# Side chains at the interface of a nanobody and its target

The target was a peptidoglycan-binding domain-containing protein from Streptomycetaceae, and the binder was a nanobody (VHH). All structures and binding effects here were computed, not measured.

Target sequence: MPRTLARRTALVTAATALAATVMGGTANASTSASYIGDGYRNNTHGVWCVQEIINNWYEGWGPGSPRIDEDGIWGPQTKRALQQFQEAFSVKPDGVVGPQTGYALLTNDAYDPYQGRNGYCYSYIPTPAGY

Starting design: QVQLVETGGGLVQPGGSLRLSCTASGFTFSRYGMHWVRQAPGKGLEWLSSISPFRSYISYADSVKGRFTISRDNAKNTLYLQMNSLQPDDTAVYFCARLKGRRGFGGNSYWGQGTQVTVSS

Folding the sequences together gives this model.
């Protein structure tokens, strides 16, 4: 799930995340989350989070706004959309989700149900220490 | 607090022009899409136009396309609507808004108080 999505897909994950949390000591769970972008492993759940959050941001632009596929696959479409997001949120528009971009993705004021420390995407998006 | 304040409404004759302004505060204006919506007497809300953060996507309702132009000045936190060739059926209260995406649960759209535009001979 997303935490509330009838708990189906969260699946994933809850058990795996808990194990990782215990073993990695949620070793800075979001601060230990892999970067996303060209040349990284690109966990499917993390990429999906980038895509979903950006699409929700686009939907606030109005009719005819862009949409990218929410397929969990990193590619040029997702990179370009991320760079637009990074520019708007005054983060380096390098197409890489590191801690600063991850913070912007998880805390922007779009009211996305997967954002925030308690949202599904927290475990998959890198953020700064102390977030 | 998020605040949107419209100005520039008034009385104008058919065929005339007006420019509406909307000044935003309480959020980082340049991060969000912005919208103009109107409500004519006895009618519901009618979406008119939207503009993306850096103006890369602009859209208009068919009823105003070609006559109205949306723009924004991110340095001044201001949204604009240039309205030309106004007709009596453009008479309405005009609102600027920052609207949530379709996926937001319990989140907020933010609206100004509205500014009255009246087109009559």
């Amino acid at each position: 799930m997303p935490r509330t999505l009838a708990r189906r897909t969260a699946l994933v994950t809850a058990a795996t995340a808990l194990a990782a949390t215990v073993m990695g000591g949620t070793a800075n769970a979001s601060t230990s989350a892999s970067y996303i972008g060209d040349g990284y492993r690109n966990n499917t759940h993390g990429v999906w989070c980038v895509q979903e959050i950006i699409n929700n941001w686009y939907e606030g632009w109005g009719p005819g706004s862009p949409r990218i596929d929410e397929d969990g696959i990193w590619g040029p479409q997702t990179k370009r959309a991320l760079q637009q997001f990074q520019e708007a949120f005054s983060v380096k528009p390098d197409g890489v989700v590191g801690p600063q971009t991850g913070y912007a993705l998880l805390t922007n004021d779009a009211y996305d149900p997967y954002q925030g420390r308690n949202g599904y995407c927290y475990s998959y998006i890198p953020t700064p220490a102390g977030y | 607090q998020v605040q949107l304040v419209e100005t520039g409404g008034g009385l104008v004759q058919p065929g005339g022009s007006l420019r509406l302004s909307c000044t935003a505060s309480g959020f980082t204006f340049s991060r969000y899409g912005m919208h103009w919506v109107r409500q004519a007497p006895g009618k519901g809300l009618e979406w008119l136009s939207s503009i993306s953060p850096f103006r890369s996507y602009i859209s208009y309702a068919d009823s105003v396309k070609g006559r109205f132009t949306i723009s924004r000045d991110n340095a001044k936190n201001t949204l604009y609507l240039q309205m030309n060739s106004l007709q009596p059926d453009d008479t309405a209260v005009y609102f600027c808004a920052r609207l949530k995406g379709r996926r937001g649960f319990g989140g907020n759209s933010y609206w100004g108080q509205g500014t009255q535009v009246t087109v009559s001979s």

Numbering is sequential along each chain and follows no antibody scheme. In the starting design, binder H35, S52, P53 and Y57 gathered around target W61, while binder R31 and F54 covered target E87, A88 and F89. Binder Y32 and R98 met target D109. In CDR3, the third binding loop, R102 and R103 formed salt bridges with target glutamates.

Each candidate was compared with the template, meaning the best design up to that point.

## 1. R103→Y

The CDR3 replacement R103→Y was predicted to improve binding. The arginine had formed salt bridges with target E52, E59 and E70, but also lay near the positive charge of target R67. Tyrosine hydrogen-bonded to target E52 and rested against target N56, D112, P113 and Y114. The broad packing of its ring probably outweighed the lost charge pairs, even beside an acidic patch. This candidate became the template.

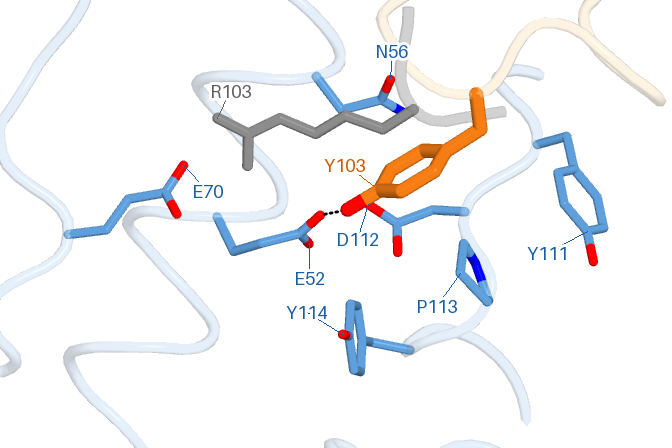
R103→Y, with the old side chain in gray, the new one in orange, and target residues including E52, N56 and P113 in blue. Here and below, any dashes link polar atoms that lie close in one sampled model; only those that persist from model to model count as bonds in the text.

## 2. L99→S/R102→T

With L99→S/R102→T in CDR3, predicted affinity fell sharply. Binder L99 had only grazed target G60, whereas binder R102 had formed salt bridges with target E52 and E70. The candidate could not be placed reliably on the target, so its contacts were unknown and neither replacement could be blamed alone. The template was kept.

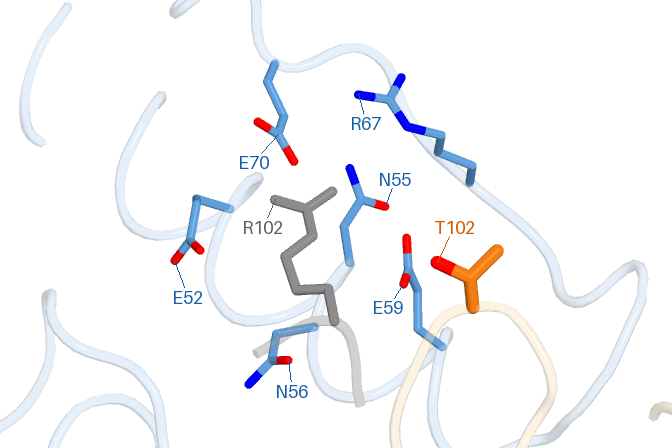
R102→T laid onto the template's pose, near target E52, N56, E59 and E70.

## 3. G101→N

G101→N left predicted affinity about the same. This CDR3 glycine had lightly brushed target N56, E59 and G60. Asparagine hydrogen-bonded to the backbone of target N56 and touched target A110. A new hydrogen bond may only repay the cost of stripping water from a polar group. The replacement was not carried forward.

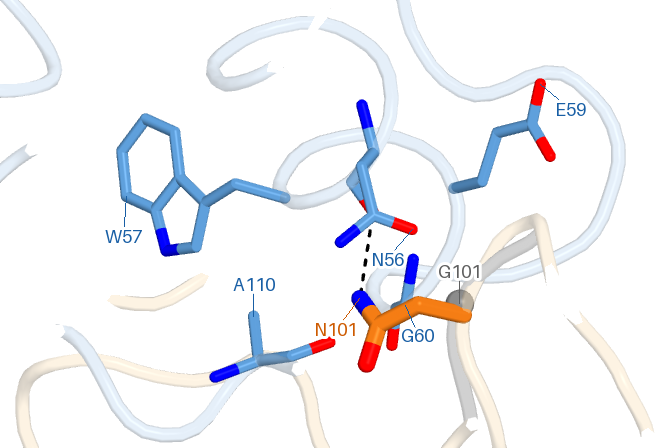
G101→N beside target N56, E59, G60 and A110.

## 4. F54→W/R102→H

The candidate carrying F54→W/R102→H was expected to be a much weaker binder. In CDR2, F54 had lain against target E87 and A88, where a larger ring may not have fitted. Histidine, shorter and mostly neutral, was unlikely to reproduce the salt bridges of binder R102. No dependable pose emerged to support either explanation, and the pair was dropped.

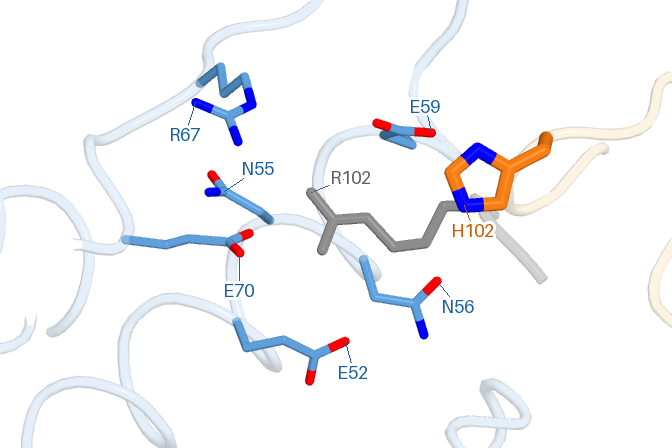
R102→H superimposed on the template's pose, with target E52, E59, R67 and E70.

## 5. R31→H/Y103→G

For R31→H/Y103→G, the predicted effect was strongly negative. In CDR1, R31 had touched target F89 and bonded through its backbone to target W57. Glycine at binder position 103 removed the ring that had spanned target N56 and P113, and may also have loosened the loop. That was a plausible cause, but the pose was uncertain and the two effects could not be separated. The template stood.

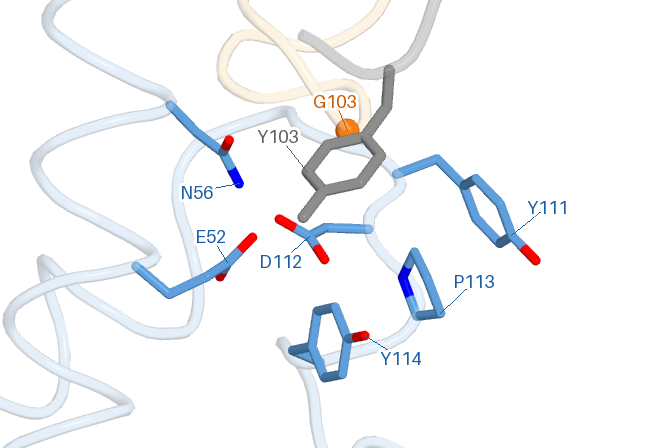
Y103→G among target E52, N56, D112, P113 and Y114.

## 6. Y32→N/R98→H

Together, Y32→N/R98→H were predicted to impair binding severely. Y32 in CDR1 and R98 in CDR3 had both hydrogen-bonded to the backbone of target D109. The arginine had added a salt bridge there, and the tyrosine had leaned on target W57. Shortening both may have left this patch unsupported, although the candidate had no trustworthy pose to inspect. It was set aside.

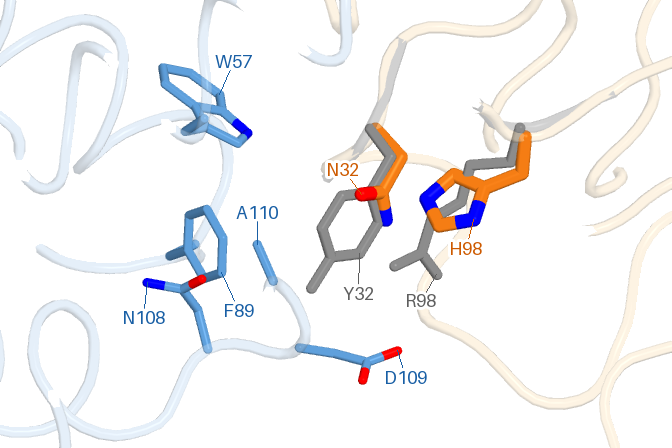
Y32→N/R98→H laid onto the template's pose, near target W57, F89 and D109.

## 7. R31→S/R102→Y

Predicted affinity rose with R31→S/R102→Y. Binder S31 preserved the contacts with target W57 and F89 and added a hydrogen bond to the backbone of target A88, a role suited to a short hydroxyl side chain. Binder Y32 also gained packing against target F89.

Binder Y102 made no lasting contact, so the arginine's salt bridges vanished, and binder Y103 lost its hold on target E52 and N56. Those salt bridges were evidently dispensable here, and a closer CDR1 fit may have compensated. Both replacements entered the template, with their separate contributions unknown.

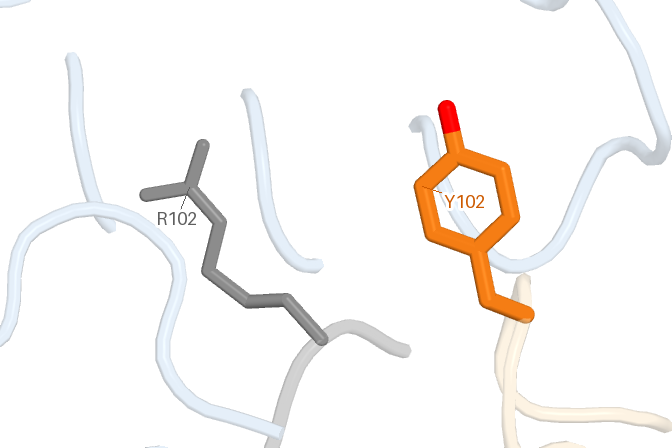
R102→Y, with the previous binder laid onto the new pose and no target residue near enough to draw.

## 8. P53→W/F54→A

P53→W/F54→A in CDR2 had a large negative predicted effect. The compact proline had nestled against target W57 and W61, and the phenylalanine had covered target E87 and A88. Adding bulk at one position while removing it from the next probably spoiled the loop's fit, though no reliable pose was found. Neither replacement was retained.

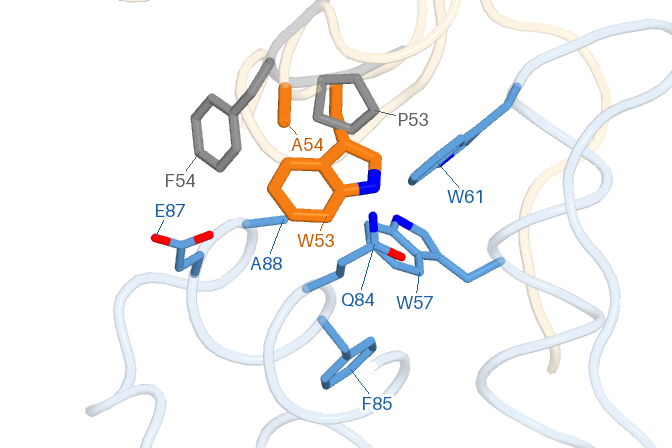
P53→W/F54→A overlaid on the template's pose, with target W57, W61, E87 and A88.

## 9. S50→L

With S50→L alone, the nanobody was expected to be a far weaker binder. This CDR2 serine had made only glancing contact with target W61, G62 and P63, yet the leucine candidate had no convincing placement. A residue with little contact can still occupy a tight space, and leucine may have crowded the target or its own neighbors. Serine stayed.

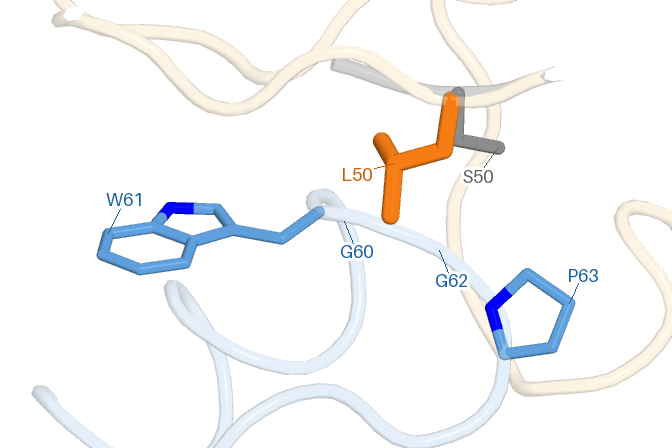
S50→L laid onto the template's pose, beside target G60, W61, G62 and P63.

## 10. R98→H/Y103→W

The predicted effect of R98→H/Y103→W was positive. In the template, binder Y103 had merely brushed target M1. Tryptophan packed against target R8, Y111, D112 and P113, hydrogen-bonded to that aspartate, and bonded through its backbone to target N56. Its large ring and hydrogen-bond donor plausibly suited this partly polar surface.

Binder H98 gave up the arginine's bonds to target D109, but binder K100 now touched that residue, and binder Y32 moved its hydrogen bond to the backbone of target N108. Tolerance of H98 suggested that the loss in candidate 6 involved Y32→N or the different surrounding sequence. The pair joined the template.

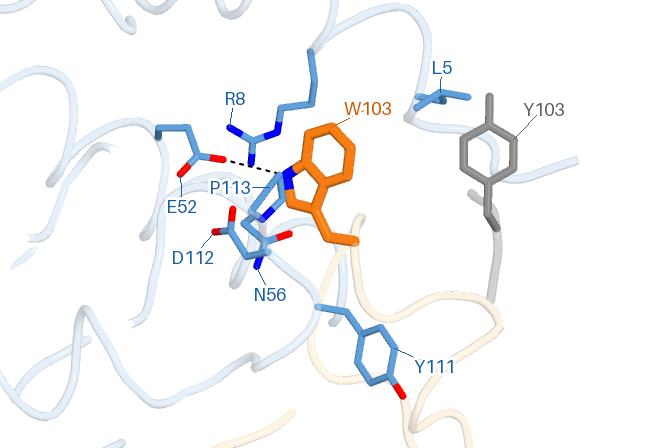
Y103→W, with the previous binder laid onto the new pose, near target R8, N56, Y111, D112 and P113.

## 11. S56→E/G104→Y

S56→E/G104→Y was predicted to impair binding. Both original residues had scarcely reached the target. The new CDR2 glutamate lay against target W61, while the CDR3 tyrosine found no stable partner. Binder Y32 switched its hydrogen bond back to target D109, which also gained a salt bridge from binder K100. These contacts did not clearly explain the decline, and the template was unchanged.

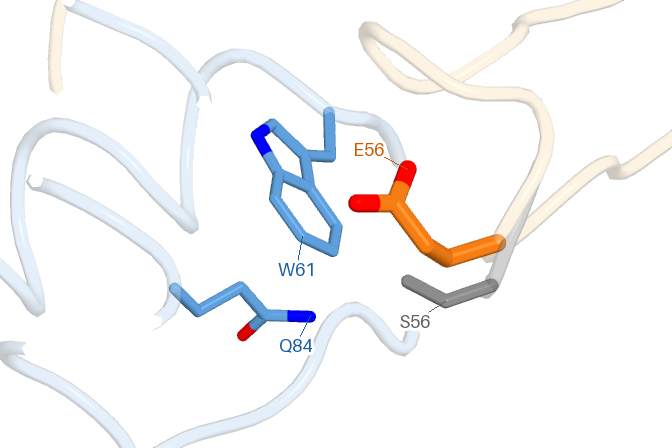
S56→E beside target W61 and Q84.

## 12. Y102→F

Predicted affinity fell with Y102→F. In this template, binder Y102 packed against target E59 and bonded through its backbone to target N56. Phenylalanine remained hydrogen-bonded to that asparagine, but lost the backbone-to-backbone link and the packing. Since only a hydroxyl was removed, that group may have helped position the loop indirectly. Tyrosine was retained.

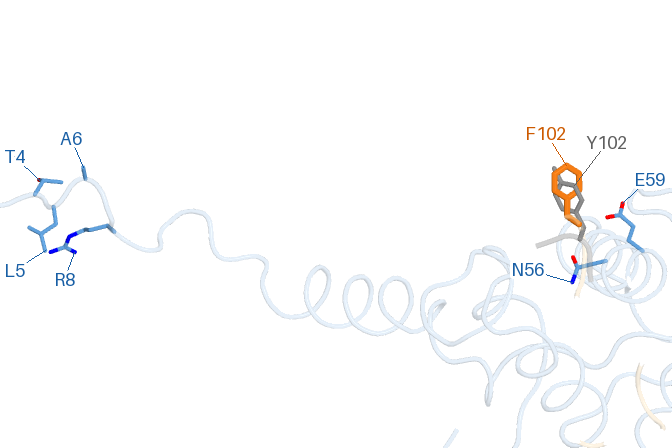
Y102→F with target T4, R8, N56 and E59.

## 13. P53→T/Y57→L

The CDR2 pair P53→T/Y57→L was expected to give a much weaker binder. Binder P53 had touched target W57, W61 and A88. Binder Y57 had lain along target W61 and the P63 to P66 loop, hydrogen-bonding to the loop's backbone. Leucine's side chain could form no such bonds, and threonine lacked proline's rigidity. Either could have mattered, but the pose was unresolved. The pair was discarded.

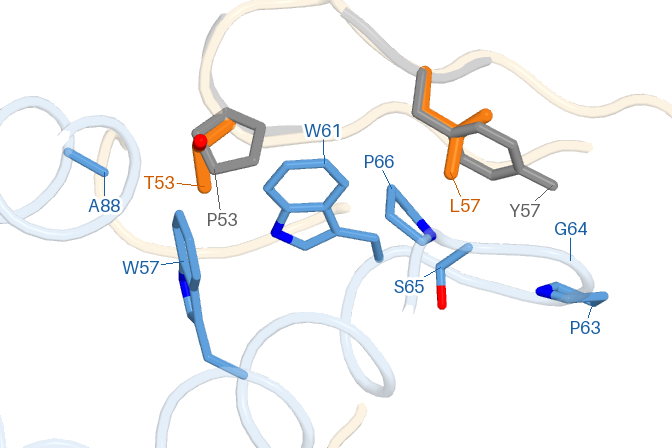
P53→T/Y57→L superimposed on the template's pose, with target W57, W61, P63, G64 and P66.

## 14. S31→W/N108→M

With S31→W/N108→M, predicted affinity fell steeply. Binder W31 still met target W57 and F89 but lost serine's hydrogen bond to target A88. In CDR3, methionine touched target Y111 as asparagine had. The pose shifted, and binder Y102 lost contacts with target N56 and E59. Bulk in CDR1 may have displaced the nanobody, although that replacement was not tested alone. Neither was adopted.

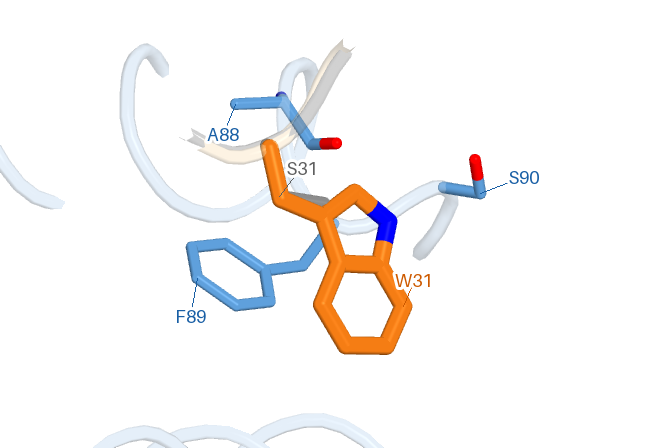
S31→W next to target A88, F89 and S90.

## 15. F105→D

The predicted effect of F105→D was essentially neutral. Neither side chain made persistent contact with the target from this CDR3 position, which probably explained why such different chemistry was tolerated. The template kept phenylalanine.

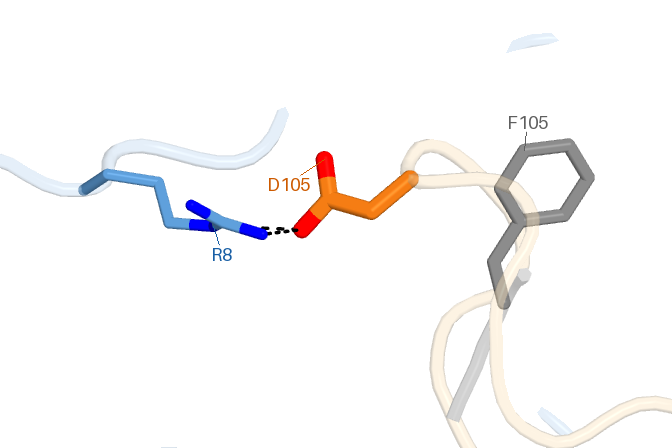
F105→D, with the previous binder laid onto the new pose and target R8 drawn.

## The resulting design and the target's preferences

Candidate 10 was the best overall and was expected to be a far stronger binder than the starting design. It carried R31→S/R98→H/R102→Y/R103→W, and its interface was modelled with confidence.

Final sequence: QVQLVETGGGLVQPGGSLRLSCTASGFTFSSYGMHWVRQAPGKGLEWLSSISPFRSYISYADSVKGRFTISRDNAKNTLYLQMNSLQPDDTAVYFCAHLKGYWGFGGNSYWGQGTQVTVSS

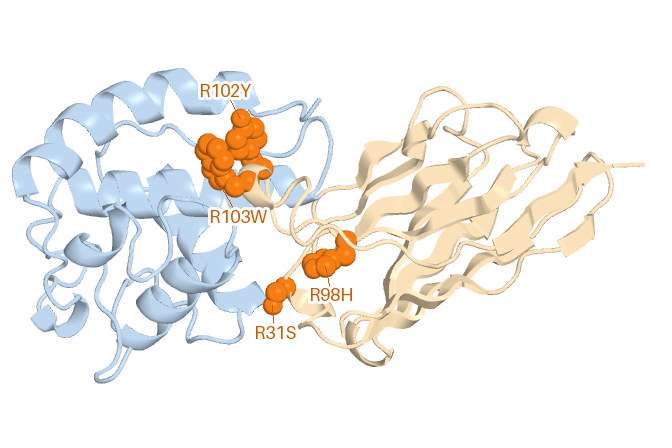
The whole final complex, with the target in pale blue, the binder in pale orange and side chains that differ from the start as orange spheres.

The predictions favored aromatic packing and backbone hydrogen bonds over the initial arginine salt bridges, despite the target's acidic surface. Binder H35, W47, S52, P53 and Y57 held the region around target W61 and P63, while binder S31, Y32 and F54 covered target E87 to F89.

In the binder, the favored pattern was a small hydrogen-bonding residue at 31, tyrosine rather than phenylalanine at 102, and a large aromatic at 103 reaching target Y111 to P113. The predictions also supported keeping binder Y32, P53, F54 and Y57, although these were only replaced in pairs. They argued against bulk at binder position 50 and, less directly, against bulk at 31 or glycine at 103.